The target is a bacterial nucleic acid-binding protein. The site considered here is a largely helical surface with adjoining loops, and the binder is an 80-residue minibinder that meets it with two helices. All structures and outcomes below are computed rather than measured, so real binding may differ.

Target sequence: MIVVSDATPVISLLKINQLNLLHGLFQEVLIPQAVYDELTLNPAFEKEAIQIKECTFITKVEVGQESSVNLFQRVTGLDRGESEAIIYTDNEGADLILMDEIKGRKVAVQMGLNVMGTLGILLEAYEQKLLSREEIFSGLDILKNSRRFISEALYKQLIEKINNR

Starting binder sequence: SERRRRREEIEEIEEILPILRQILILLLEMQIKLDEADEEDDGGGDSPDVSKMKAIIQEMKEIVIPILRPLRALRRALRQ

On the target, L71, F72, V75, I87, V107 and M111 form a hydrophobic patch, bordered by polar residues that include S68, D90, N91, K106 and Q110. Each mutant is made from, and compared with, the best design so far, called the reference. The starting binder is the first reference.

Relative to the reference, R75Y is predicted to leave the association with the target about the same. Binder R75, in helix 2, hydrogen bonds to the backbone of target N91, whereas tyrosine only grazes that residue. The hydrogen bond therefore appears to contribute little, and the substitution is not kept.

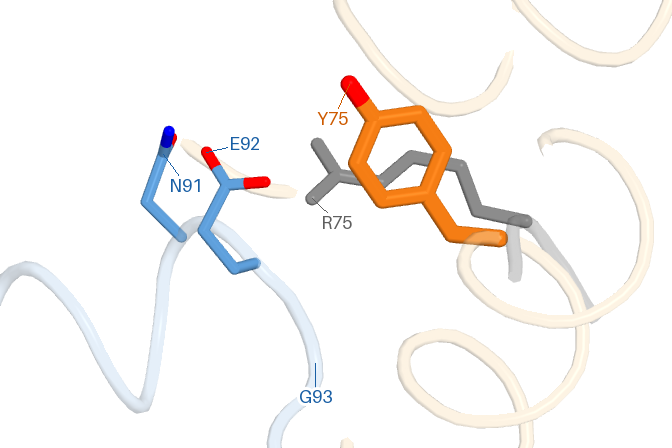
R75Y, with the old side chain in gray, the new one in orange, and target N91, E92 and G93 in blue. Here and below, any dashes link polar atoms that lie close in one sampled model; some don't hold up in repeat predictions, and the text doesn't count them.

P18K is expected to strengthen binding greatly. The proline in helix 1 has no consistent target contact, and the lysine only brushes target S67 and S68. Nearby, binder R21 shifts its packing from target D90 to I87 and N91, binder L28 moves from target M111 to F72, and binder L24 loosens against M111. Proline lacks the backbone NH needed for helical hydrogen bonding, so the gain plausibly comes from a more regular, better seated helix. This mutant becomes the reference.

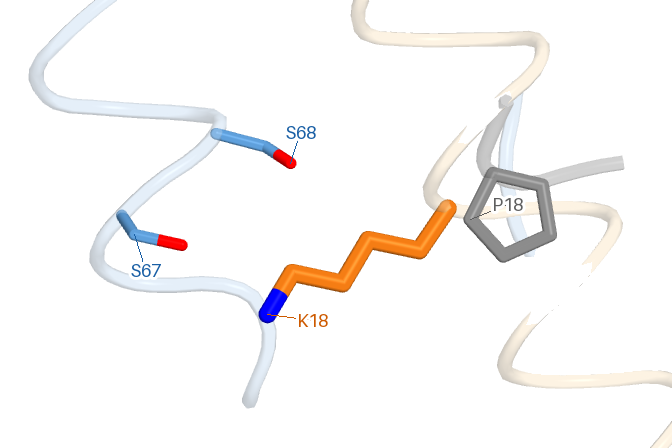
P18K beside target S67 and S68.

Against the target, the L24Y/L68I/R75S form is predicted to perform far worse than the reference. Beforehand, binder L24 and L68 lightly contact target M111 and D90, respectively, and binder R75 bonds to the backbone of target N91. The mutant cannot be placed reliably on the target, so its contacts offer no explanation and no single substitution can be blamed. All three are discarded.

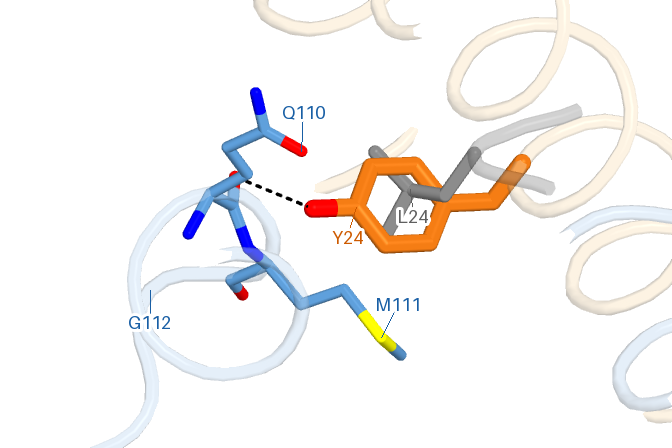
L24Y near target Q110, M111 and G112.

Under D35E, the modelled interface becomes neither appreciably stronger nor weaker. Binder D35, in helix 1, scarcely reaches target K106, while the longer glutamate forms a salt bridge with it. Ion pairs at the edge of an interface compete with water, which may explain the lack of benefit. The reference keeps D35.

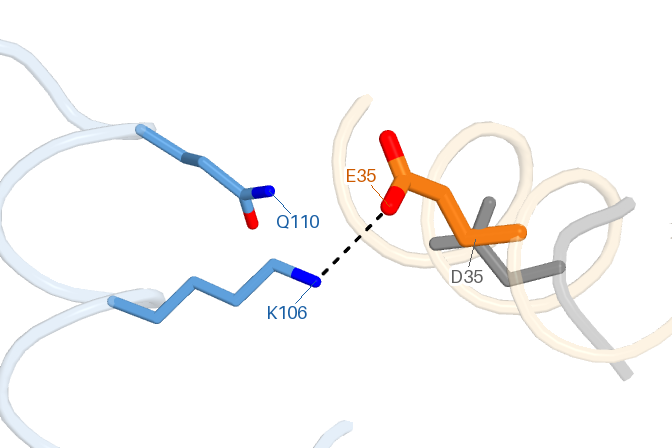
D35E with target K106 and Q110.

Compared with the reference, L24I greatly weakens the predicted association. Isoleucine at this helix 1 position rests against target M111, which the leucine only skims, so the contacts do not explain the loss. One possibility is that branching next to the backbone suits this part of the helix poorly. L24 is retained.

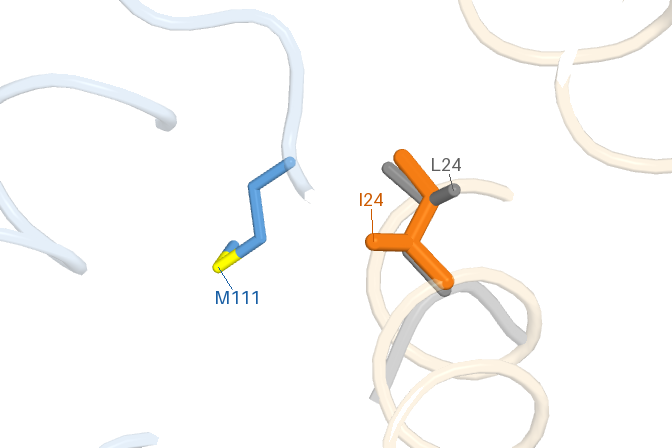
L24I next to target M111.

The prediction is that E29I weakens binding severely. Binder E29, in helix 1, lies against target V75, whereas the mutant has no dependable bound arrangement. Glutamate can offer its methylene groups to a hydrophobic neighbour while keeping its polar tip in water, and a stiff, β-branched isoleucine may be unable to match this. The reference is unchanged.

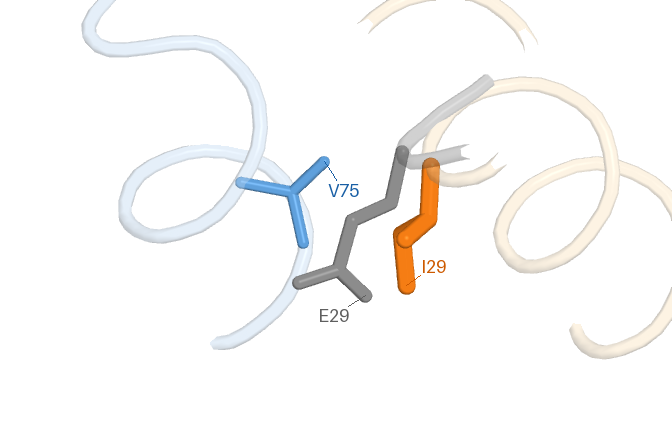
E29I next to target V75.

The R21Y/D35T/R72I form is expected to perform far worse against the target than the reference. Binder R21 hydrogen bonds to target S68 and N91, lies along I87 and N91, and forms a salt bridge with D90. From helix 2, binder R72 also pairs with target D90, while binder D35 has only a marginal contact with target K106. No reliable complex emerges for the mutant. Removing both positive charges around D90 is a plausible cause, although the substitutions are not separated here, and none is kept.

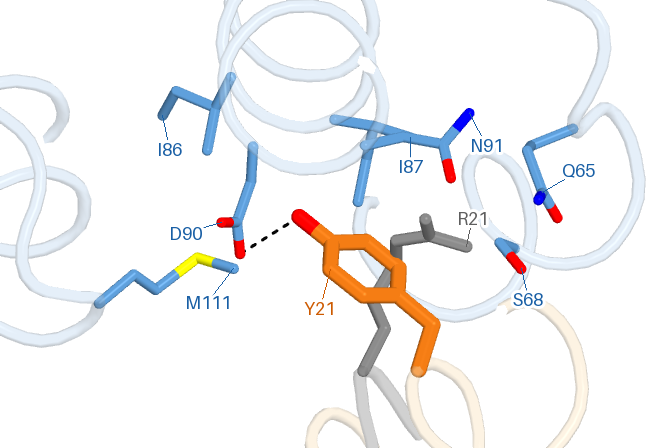
R21Y among target residues including S68, I87, D90 and N91.

With Q22H, the computed interface becomes stronger. Binder Q22, in helix 1, makes no lasting contact, but histidine hydrogen bonds to target S68 and sits against S68 and L71. Its ring offers both polar nitrogens and a flat face, which seems to suit this border of the hydrophobic patch. Binder R21 also gains packing with target D90, as do binder L24 and I25 with target M111, while binder I32 draws back from target V75. The new reference carries P18K/Q22H.

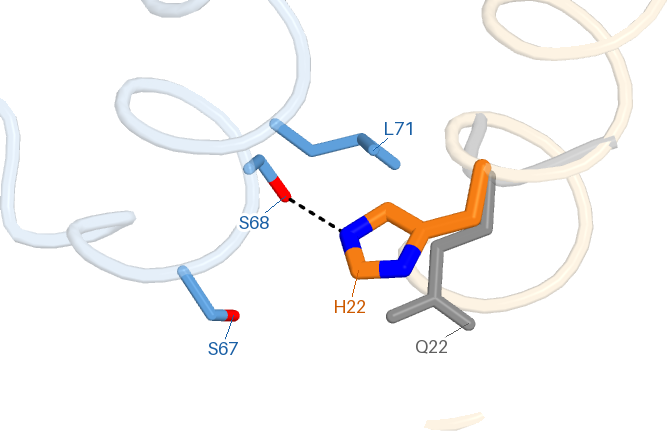
Q22H with target S67, S68 and L71.

Relative to the reference, Q31L/I32L/K61M is predicted to strengthen the association. In helix 1, position 31 remains at the fringe of target Q110, while L32 settles against target T76 and V107, where I32 only grazed V75 and T76. In helix 2, M61 replaces the lysine's hydrogen bond to the backbone of target Q110 with packing against that residue. Binder H22 gains contact with target S67, although binder I25 and L28 lose their packing with target M111 and F72, respectively. A better nonpolar fit may underlie the gain, but it cannot be assigned to one substitution. All three enter the reference.

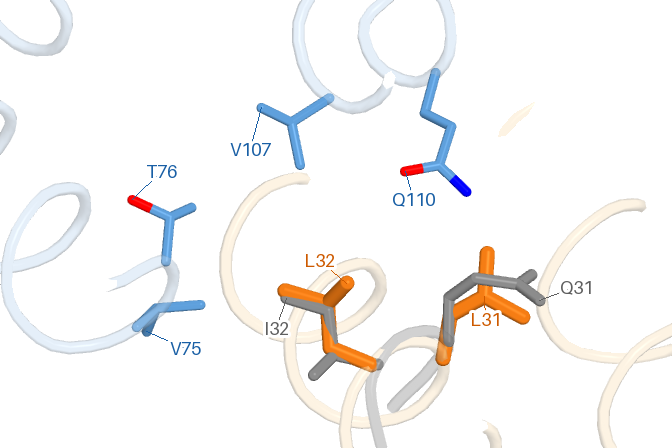
I32L and Q31L with target V75, T76, V107 and Q110.

R21K/L24F/R72M is expected to weaken binding sharply. In the reference, binder R21 hydrogen bonds to target Q65, S68 and N91, binder R21 and R72 both pair with target D90, and binder L24 rests on target M111. The mutant's position on the target is left uncertain. Lysine keeps the charge of arginine but not its broad hydrogen bonding group, which may matter, as may the bulkier F24 or the uncharged M72. The set is dropped.

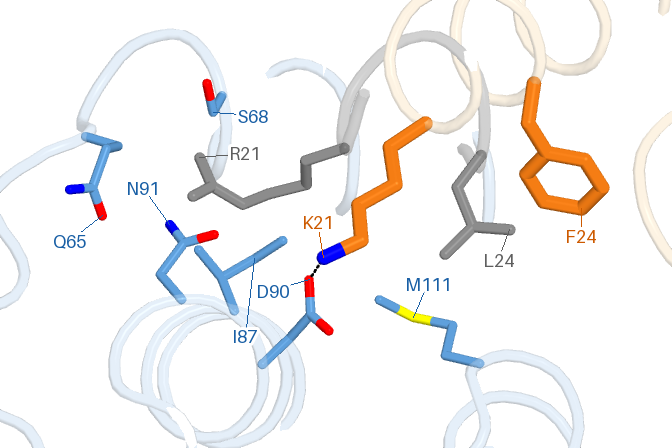
R21K and L24F with target Q65, S68, I87, D90, N91 and M111.

Against the target, the modelled R21N/I25Y/E29F form performs far worse than the reference. The short N21 gives up the arginine's polar network and hardly reaches target D90 and N91. Binder Y25 keeps target L71 and F72 but exchanges V75 for S68 and I87, while binder F29 stays against V75. Helix 2 gains contacts around target D90 to E92, but binder H22, L24 and M61 lose packing with target S67, M111 and Q110, respectively. Either the lost network or the added aromatic bulk could be responsible, and the reference stands.

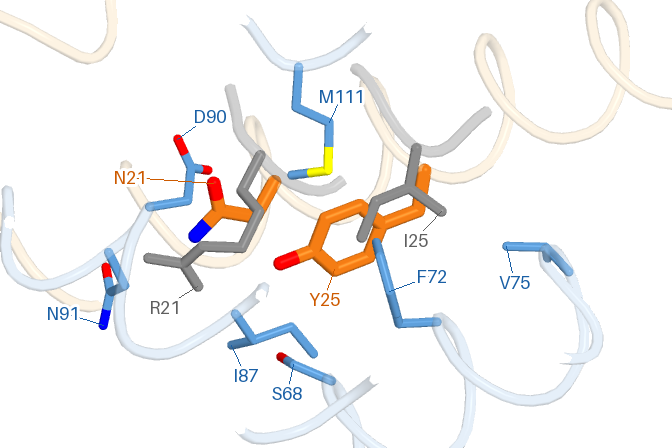
I25Y and R21N with target residues including F72, V75, I87, D90 and N91.

Under D35E, now applied to the updated reference, the predicted interface is again about as strong as before. Here binder D35 already forms a salt bridge with target K106, and glutamate preserves it. Either acid appears adequate, and D35 stays.

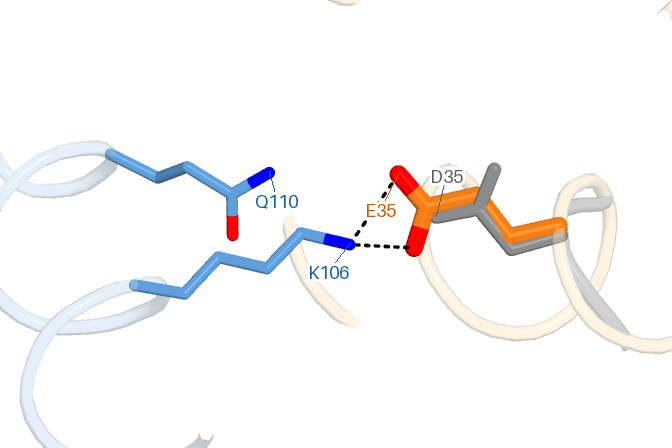
D35E beside target K106 and Q110.

Compared with the reference, E59A does not noticeably alter the computed association. Neither side chain at this helix 2 position makes a persistent contact with the target, which is consistent with the neutral result. The substitution is not carried forward.

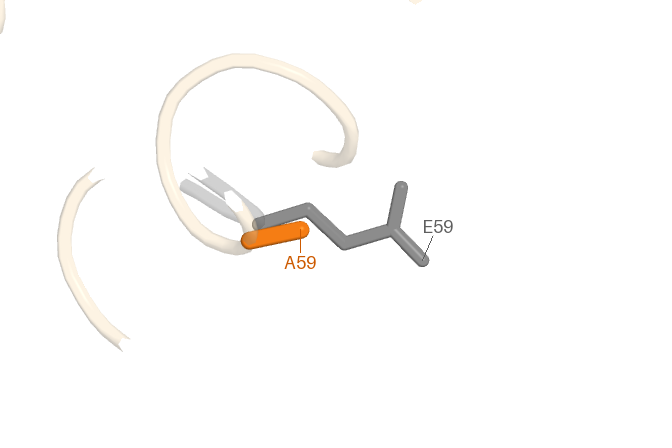
E59A, with no target residue close enough to be drawn.

The expectation is that R72T leaves binding essentially unchanged. Binder R72 forms a salt bridge and a backbone hydrogen bond with target D90 and lies against G93. Threonine loses the D90 interactions and contacts target E92 and G93, while binder R76 gains a hydrogen bond to the E92 backbone. R72 thus seems dispensable on its own, perhaps because binder R21 still pairs with D90. The reference keeps the arginine.

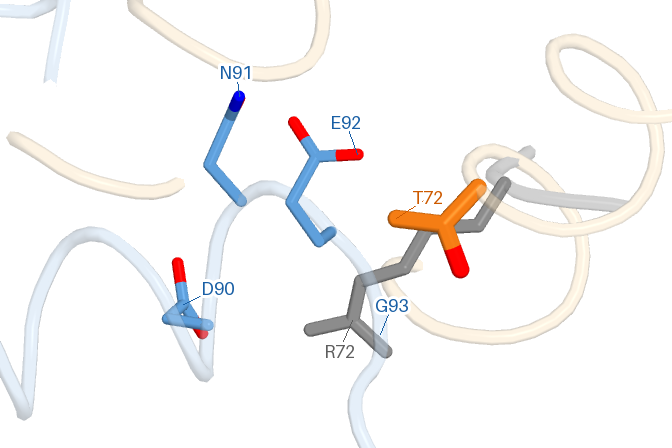
R72T with target D90, N91, E92 and G93.

The E14Y form is predicted to perform far worse against the target than the reference. Binder E14, in helix 1, only brushes target N91, whereas tyrosine hydrogen bonds to target Q65. Binder R72 and R76 gain contacts with target D90 and G93, but binder H22 loses its hydrogen bond to target S68 and its packing with S67 and S68. The new bond may come at the cost of displacing the more useful histidine. E14 is retained.

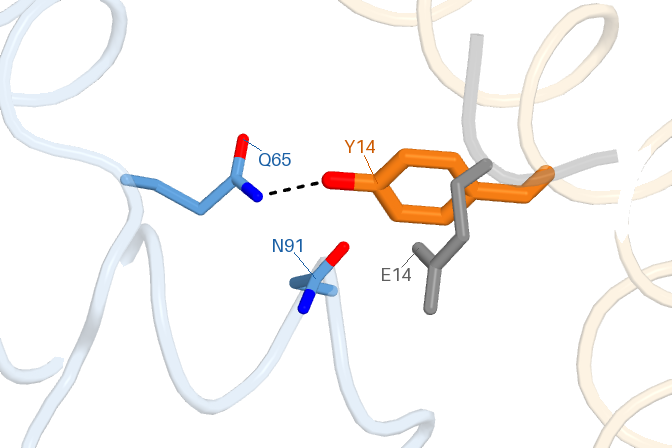
E14Y near target Q65 and N91.

Under E29V, the modelled interface becomes much weaker. Valine still contacts target V75, but binder H22, I25 and L32 lose their packing with target S67, V75 and T76, respectively. Together with E29I, these scattered losses suggest that a β-branched, nonpolar residue here disturbs the seating of helix 1. The mutant is set aside.

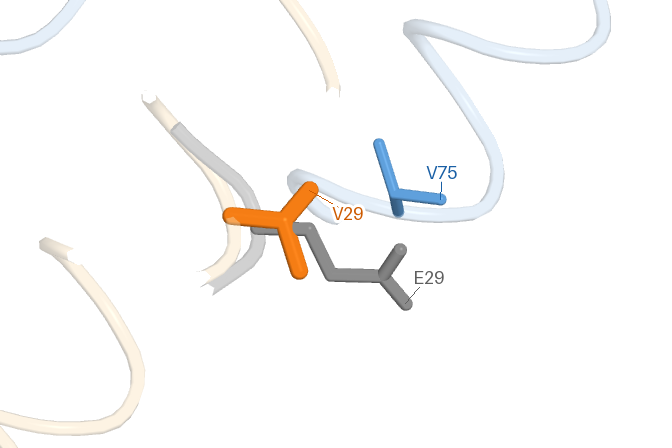
E29V beside target V75.

Relative to the reference, E29Q is predicted to leave the association about the same. Glutamine lies against target V75 as glutamate does, which implies that the long, polar-tipped shape matters more than the charge. The reference keeps E29.

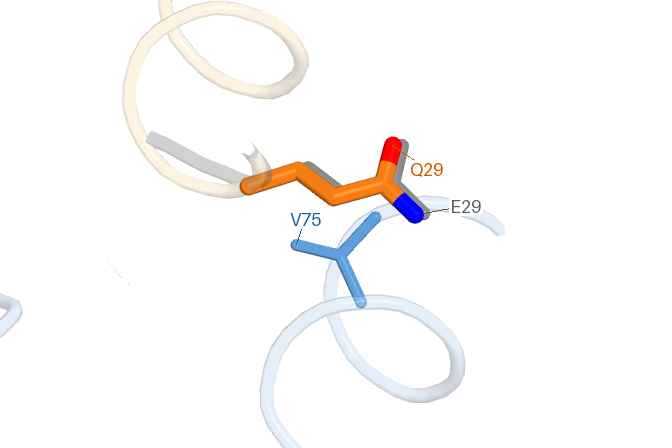
E29Q beside target V75.

The best design overall carries P18K/Q22H/Q31L/I32L/K61M. It is predicted to bind far better than the starting binder, and its interface is modelled with confidence.

Final binder sequence: SERRRRREEIEEIEEILKILRHILILLLEMLLKLDEADEEDDGGGDSPDVSKMKAIIQEMMEIVIPILRPLRALRRALRQ

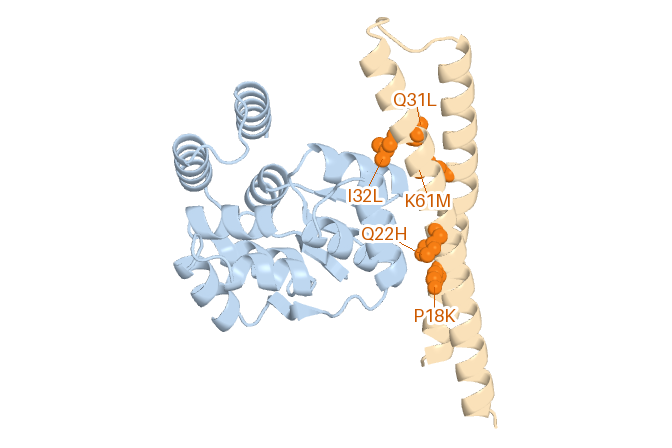
The final complex, with the target in pale blue, the binder in pale orange, and the side chains that differ from the start as orange spheres.

For this target, the predictions favor a binder whose first helix lies along the hydrophobic patch, with lysine rather than proline at position 18. Aliphatic side chains supply the nonpolar surface: binder I25 meets target L71, F72 and V75, while binder L24, L28 and L32 together cover target T76, V107, Q110 and M111. At the polar border, the favored residues are an arginine at 21, reaching target Q65, S68, D90 and N91, and a histidine at 22 against target S67, S68 and L71. The case for R21 rests on its contacts and on combined substitutions, and L31, L32 and M61 are likewise supported only as a group.

Binder position 29 is predicted to accept glutamate or glutamine, and position 35 either acid, while positions 59, 72 and 75 in helix 2 each tolerate the single substitution tried. The predictions disfavor β-branched residues at 24 and 29, tyrosine at 14, and the combinations that remove R21. An added contact is not in itself a predicted gain, particularly when helix 1 loses contacts elsewhere.